Student: The target is PqqA binding protein from Acetobacteraceae.

Target sequence: MSDAPVFVTESSVLAFARGYRLQHDRVRDVWLIQAPEKAFVTEGTAPHILRLVDGERSVGSLIDELARRFSAPREIIASDVLALLSDLTAKGVLRA

Starting minibinder sequence: QDLREEIAEFLKEKIEEARARLERRGFESKEQIRMYFEFLFNHLQRKIRRTFPDESPEVIQELIAFIYKEFREVLDEFVERIDAQ

Here is the predicted structure of the unmutated complex.
Amino acid sequence: MSDAPVFVTESSVLAFARGYRLQHDRVRDVWLIQAPEKAFVTEGTAPHILRLVDGERSVGSLIDELARRFSAPREIIASDVLALLSDLTAKGVLRA
Amino acid sequence: QDLREEIAEFLKEKIEEARARLERRGFESKEQIRMYFEFLFNHLQRKIRRTFPDESPEVIQELIAFIYKEFREVLDEFVERIDAQ
């Protein structure tokens, strides 16, 4: 069918698609993407990004918050955020 | 070989930019420093893979390991500064 994806931009507002959610494994202190049949461990920057995906804030607002919190240059945060969120949207984990 | 030299020069530039930014702005916690370098590391990995899409995975992994090692040295330097405060 049509799979011409709407690419994720800073104006996009994303949420986890039905059947997907972010979970915290408190024992291991790791964040997991829970899918219908398995879970995926998230590492590095991904949990920090994904915890801000709430269906209400724009991707740009999410990038601004990370830039404020971690003092990294906005452009490198944006590069990472847009890549991760686009990949997960293309895979059906996130939706607009 | 020339590609590896180009990557090394680009990496050196980005590490010096990060060092200058850390010197100018300061950091308040180890988490801030670690996440800064994680974001930068991811950015550089994507640039390397995008720049050399046909390069063997083994060469790419060697270049990424080199980048991580260089970043680790700078990261440790700034983490020690926080511990000294």

Tutor: All the structures and outcomes we discuss are model predictions, and none is an experimental measurement.

Student: The first variant has R21→L and H43→G. In binder helix 1, R21 hydrogen-bonds to the target's S71 backbone and touches P73. In helix 2, H43 rests on the target's I76 and hydrogen-bonds to S79. Is this predicted to enhance affinity, reduce it, or be neutral?

Tutor: To reduce it. Neither new residue keeps a stable target contact. Leucine's side chain cannot hydrogen-bond and glycine has none, so either mutation could contribute. The starting design remains the current lead.

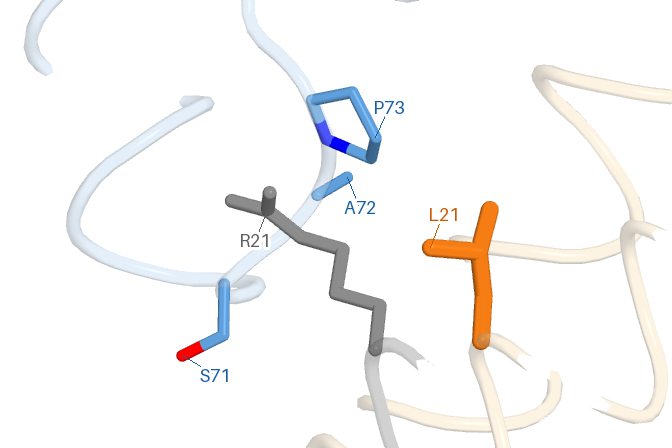
R21→L beside the target's S71, A72 and P73, with the old side chain gray, the new one orange and target residues blue. These views use one predicted model apiece and draw its polar contacts as dashes; the description keeps to bonds found in a majority of the models.

Student: Next are Q32→E and F66→G. Q32, in helix 2, hydrogen-bonds to the target's R69 backbone, while the binder's F66, in helix 3, has no lasting target contact. Would this variant bind less well than the current lead?

Tutor: No, about as well in the predictions. E32 hydrogen-bonds to the target's S71 instead, so one polar contact may substitute for another. G66 stays clear of the target. Neither mutation is kept.

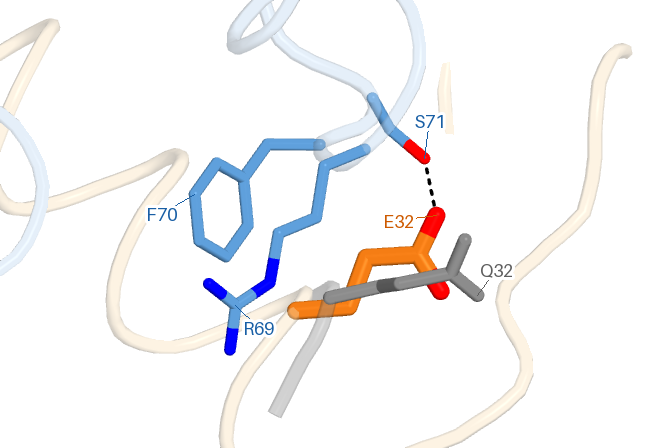
Q32→E with the target's R69, F70 and S71.

Student: In helix 2, L40 touches the target's I76, and N42 hydrogen-bonds to its T45 and D80. Are L40→Y and N42→T likely to strengthen binding?

Tutor: No, they probably weaken it greatly. Y40 reaches the target's P73 as well as I76, but T42 only leans on D80, without either hydrogen bond. The shorter threonine may not reach those partners, or tyrosine may be too bulky.

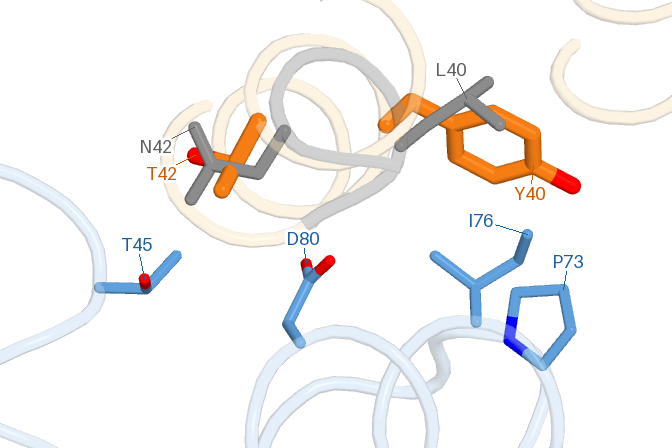
N42→T and L40→Y with the target's T45, P73, I76 and D80.

Student: The binder's loop residue E28 has no persistent target contact, and M35, in helix 2, lies against the target's H48 and F70. How would you classify E28→L with M35→I?

Tutor: As affinity-enhancing in the model, so this becomes the current lead. L28 settles against the target's S71, and I35 keeps both of methionine's partners. The binder's R25 also gains a hydrogen bond to S71, and Q32 touches the target's F70 as E31 leaves it. A snugger fit around this target loop may explain the gain, though neither mutation can be credited alone.

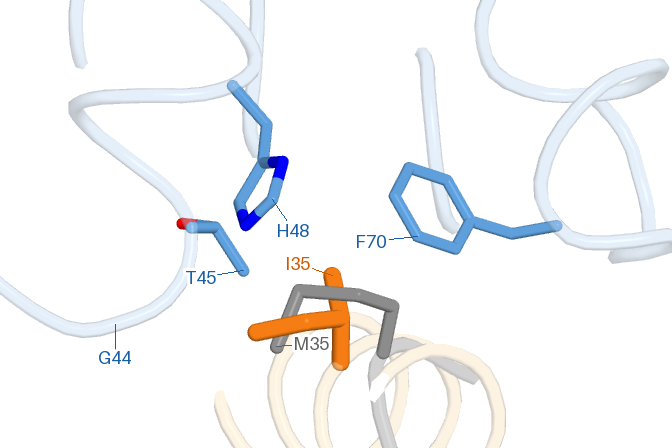
M35→I with the target's G44, T45, H48 and F70.

Student: Now E31→A and F39→P, both in helix 2. E31 grazes the target's H48, while F39 nestles among its T45, I49, F70, I76, I77 and D80. Would the variant bind less well?

Tutor: Yes, far less well by prediction, and no reliable binding pose emerges. Proline removes a ring from a largely hydrophobic pocket and tends to disrupt helices, making it the likelier cause.

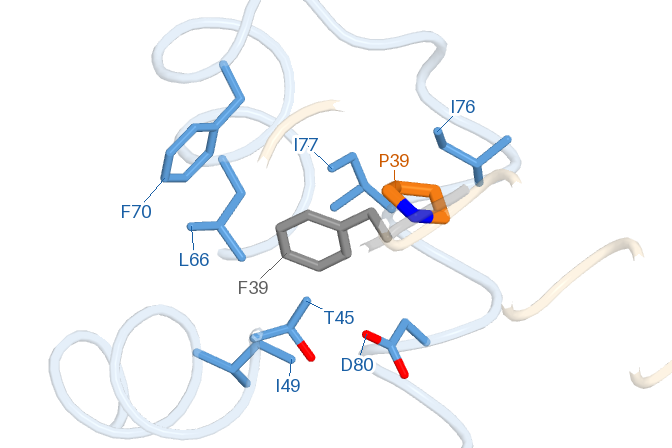
F39→P, laid onto the earlier design's pose, with the target's T45, I49, L66, F70, I76, I77 and D80.

Student: N42 now hydrogen-bonds to the target's D80. R46, one turn along helix 2, forms a salt bridge with D80, hydrogen-bonds to S79 and touches A83. Are N42→I and R46→H likely to strengthen binding?

Tutor: No, they probably weaken it sharply. I42 sits against T45 and D80 without hydrogen bonding, and H46 only brushes D80. Histidine is shorter than arginine and mostly uncharged, so the target's carboxylate seems to lose both polar partners.

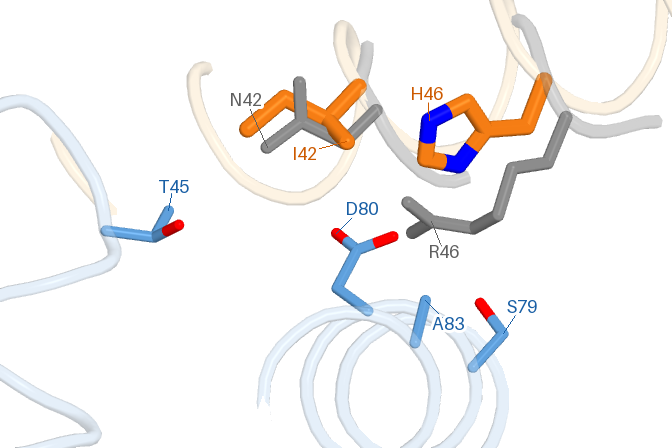
R46→H and N42→I with the target's T45, S79, D80 and A83.

Student: Take F39→W and H43→K. F39 occupies the target's pocket, and H43 contacts its I76 and hydrogen-bonds to S79. Is the expected effect enhancing, reducing or neutral?

Tutor: Strongly affinity-reducing, with no dependable pose predicted. Tryptophan may be too large for the pocket, and flexible lysine may cover I76 less well than a ring does.

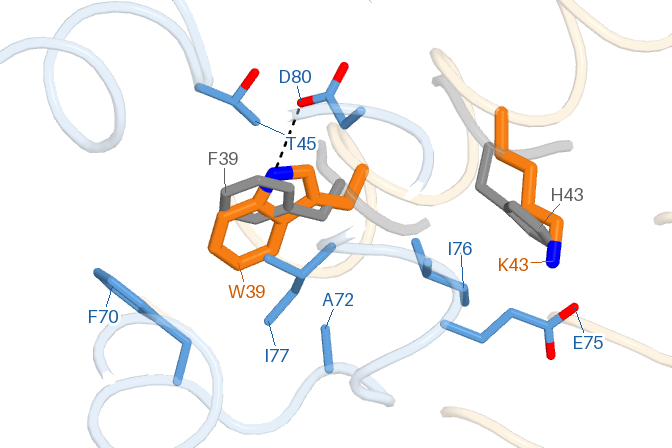
F39→W and H43→K with the target's T45, F70, A72, E75, I76, I77 and D80.

Student: The binder's loop residue R25 hydrogen-bonds to the target's S71, and F39 still fills the pocket. Would R25→K with F39→L bind less well than the current lead?

Tutor: Yes, less well, as modelled. K25 touches S71 without the hydrogen bond. L39 keeps the target's T45, I77 and D80 but loses I49, F70 and I76. Leucine is hydrophobic, but it probably leaves the pocket underfilled.

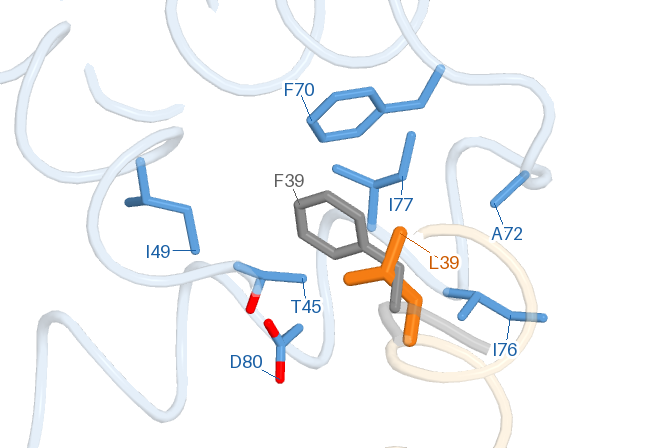
F39→L with the target's T45, I49, F70, A72, I76, I77 and D80.

Student: Q32 hydrogen-bonds to the target's R69 backbone and touches F70, while H43 meets its I76 and S79. Are Q32→W and H43→Q likely to strengthen binding?

Tutor: No, they probably weaken it a great deal. The model cannot place this binder with confidence, so explanations are tentative: tryptophan may crowd the target's loop, while glutamine gives up the ring against I76.

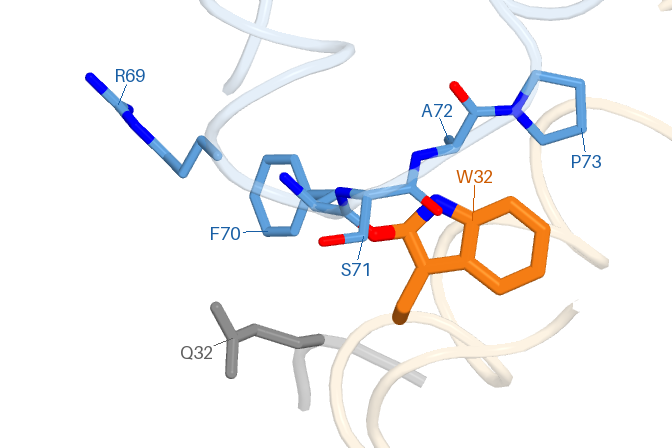
Q32→W with the target's R69, F70, S71, A72 and P73.

Student: In helix 2, E38 only skims the target's T45, and R46 makes the salt bridge to its D80. How do you classify E38→P with R46→A?

Tutor: As strongly affinity-reducing by prediction, with no trustworthy pose. Alanine cannot form the salt bridge, and proline may distort the helix right beside F39. Either could be enough.

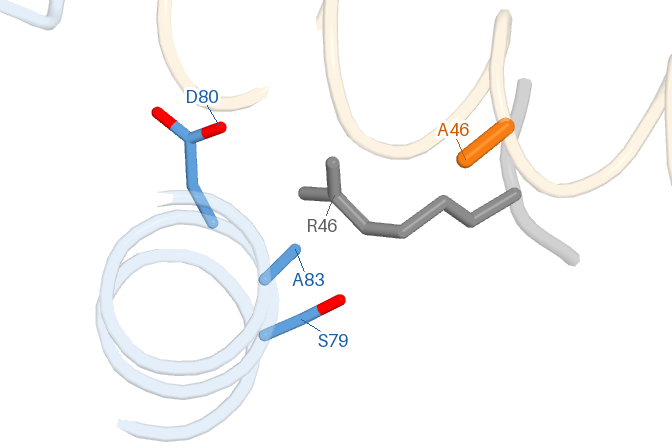
R46→A with the target's S79, D80 and A83.

Student: I35 rests on the target's H48 and F70, next to the pocket holding F39. Would I35→V with F39→Y bind less well?

Tutor: Yes, much less well in the model, and its placement is uncertain. Tyrosine adds only a hydroxyl, but burying that among hydrophobic side chains may be costly. The smaller valine could also loosen the fit.

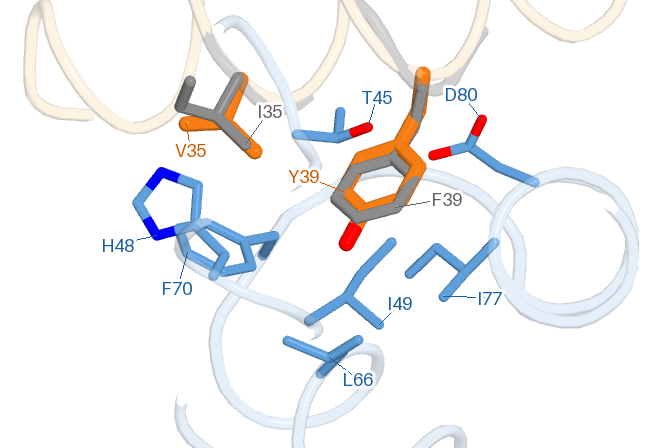
F39→Y and I35→V with the target's T45, H48, I49, L66, F70, I77 and D80.

Student: Q32 meets the target's R69 and F70, and F39 also touches F70, from within the pocket. Are Q32→Y and F39→I likely to strengthen binding?

Tutor: No, they probably weaken it severely, and no convincing pose appears. Isoleucine branches near the backbone and probably cannot reach as deep as phenylalanine. Tyrosine at 32 may add crowding.

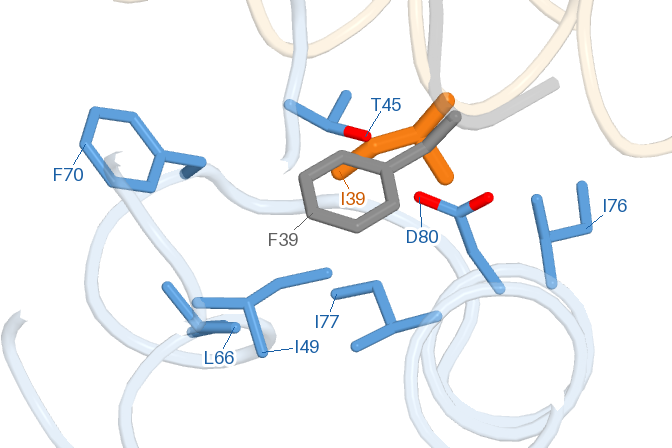
F39→I with the target's T45, I49, L66, F70, I76, I77 and D80.

Student: L28 lies against the target's S71, and F39 among its pocket residues. Which predicted class fits L28→F with F39→N?

Tutor: Affinity-reducing, by a wide margin, and the pose is unresolved. A small polar amide seems poorly suited to the target's I49, F70 and I77. The effect of F28 cannot be separated out.

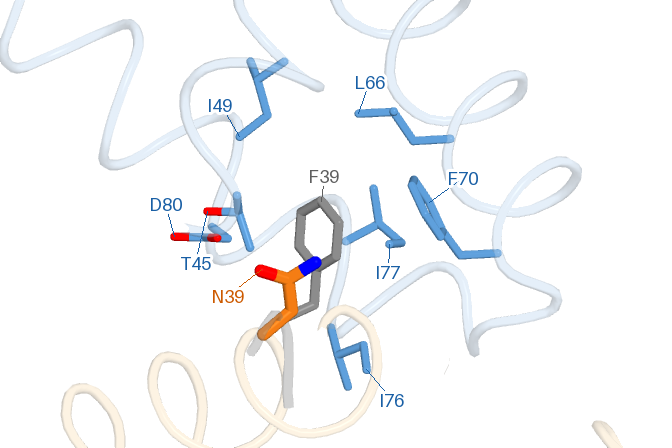
F39→N, laid onto the earlier design's pose, with the target's T45, I49, L66, F70, I76, I77 and D80.

Student: R21 and R25 both hydrogen-bond to the target's S71, and R21 also touches P73. Would R21→M with R25→Y bind less well than the current lead?

Tutor: Yes, it is expected to bind less well. M21 still touches P73 and Y25 touches S71, but both hydrogen bonds disappear. Nonpolar contact apparently does not replace what arginine offers at 21, though Y25 may contribute.

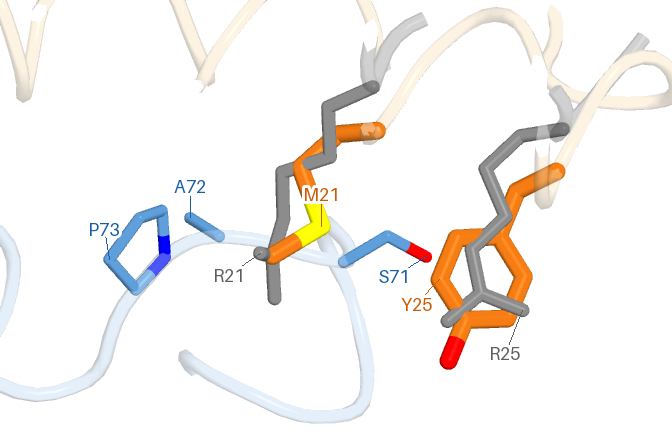
R21→M and R25→Y with the target's S71, A72 and P73.

Student: L3, near the start of binder helix 1, has no regular target contact, while R25 hydrogen-bonds to the target's S71. Are L3→P and R25→N likely to strengthen binding?

Tutor: Yes, likely, and this becomes the current lead. P3 stays off the target, N25 only grazes S71, and the binder's E17 gains contact with the target's P73. These contacts don't really explain the gain, but they suggest the hydrogen bond from position 25 is dispensable.

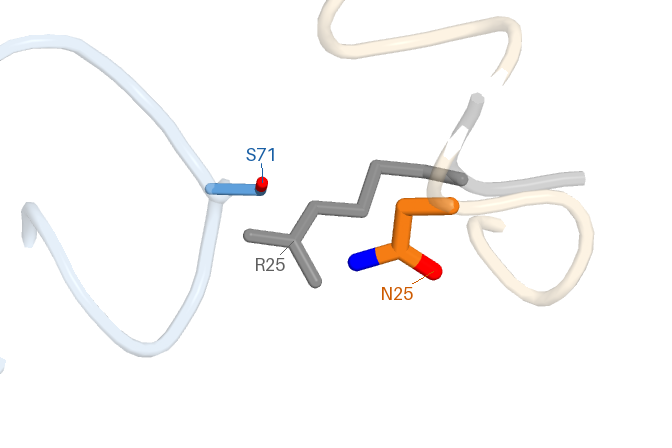
R25→N with the target's S71.

Student: In helix 1, K14 just brushes the target's E75, and R21 holds its S71 backbone and P73. How would you classify K14→G with R21→D?

Tutor: As affinity-reducing in the predictions. G14 makes no stable contact and D21 hardly reaches P73. The binder's N25 picks up a hydrogen bond to the S71 backbone, but E17 and L28 lose their target contacts. Aspartate probably lacks the reach and hydrogen-bond donors needed here, and glycine may loosen the helix.

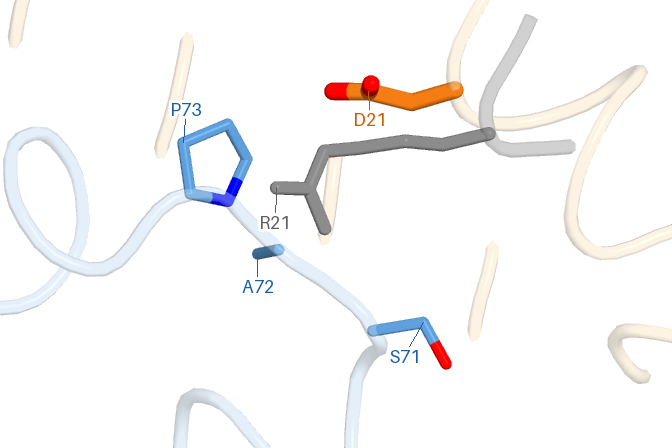
R21→D with the target's S71, A72 and P73.

Student: L22, in helix 1, has no sustained target contact, and H43 touches the target's I76 and hydrogen-bonds to S79. Would L22→I with H43→Y bind less well?

Tutor: No, it is predicted to bind better, and it becomes the current lead. Y43 lies across the target's E75, I76 and S79, hydrogen-bonding to E75 instead of S79. A longer ring tipped with a hydroxyl plausibly suits this partly hydrophobic, partly acidic patch. I22 stays off the target, though it could help indirectly.

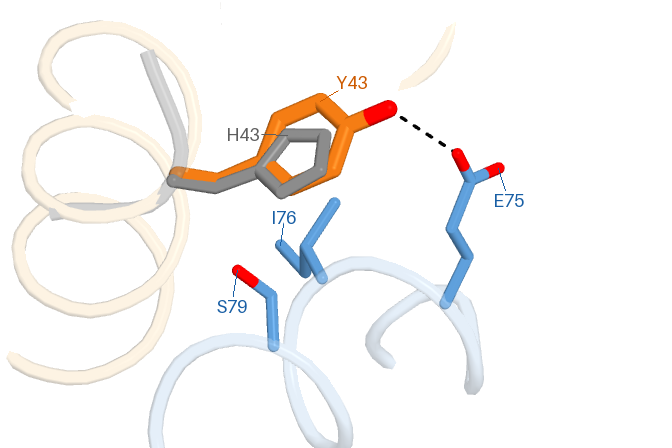
H43→Y with the target's E75, I76 and S79.

Student: E17, in helix 1, touches the target's P73, and Y43 covers its E75, I76 and S79. Are E17→L and Y43→K likely to strengthen binding?

Tutor: No, they probably weaken it greatly. L17 loses P73, K43 scarcely touches I76, and the binder's Y36 and F39 both lose I76 too. Lysine makes no salt bridge with E75, which suggests that a ring matters more here than opposite charge.

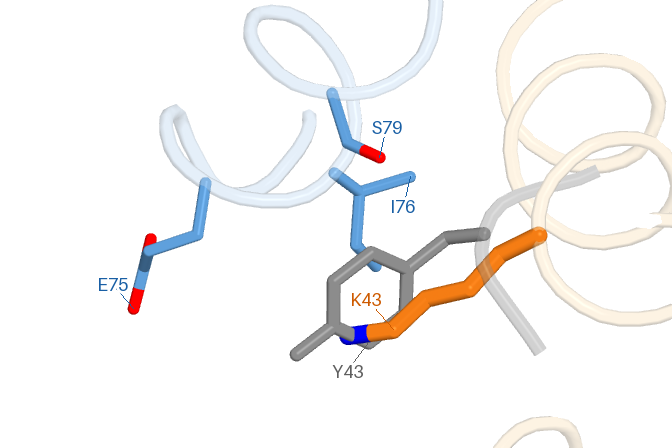
Y43→K with the target's E75, I76 and S79.

Student: Which design comes out best overall?

Tutor: The one carrying L3→P, L22→I, R25→N, E28→L, M35→I and H43→Y. It is predicted to bind far better than the starting design, with a confidently modelled interface.

Final sequence: QDPREEIAEFLKEKIEEARARIERNGFLSKEQIRIYFEFLFNYLQRKIRRTFPDESPEVIQELIAFIYKEFREVLDEFVERIDAQ

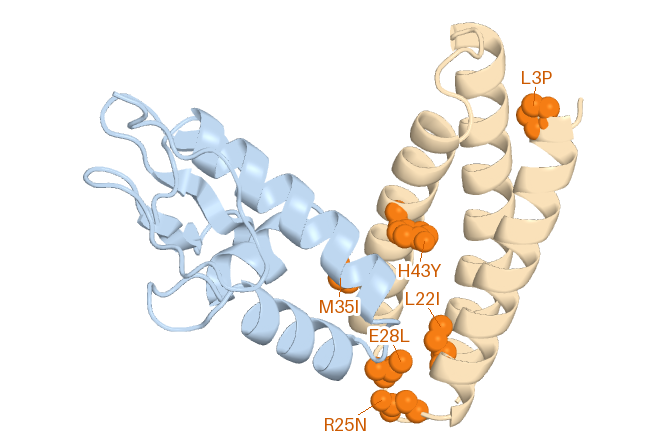
The whole final complex, with the target pale blue, the binder pale orange and side chains that differ from the start as orange spheres.

Student: So what does this target want from a binder?

Tutor: The predictions favor an intact helix 2 with phenylalanine at 39, filling the pocket formed by the target's T45, I49, F70, I76, I77 and D80. Around it, they favor hydrophobic cover: I35 on the target's H48 and F70, Y36 along S71, A72, P73 and I76, and L40 on I76. At 43 they favor a ring, preferably tyrosine, which can also hydrogen-bond to the target's E75.

At the edges, they favor the binder's N42 and R46 as polar partners for the target's D80, and R21 and Q32 as donors to the backbone of its S71 and R69, with L28 against S71.

Mutations came in pairs, so individual effects are inferred. Still, the predictions argue against replacing F39 with anything tried here, putting proline within helix 2, placing bulky aromatics at 32, removing the ring at 43, or giving up the polar side chains at 21, 42 and 46.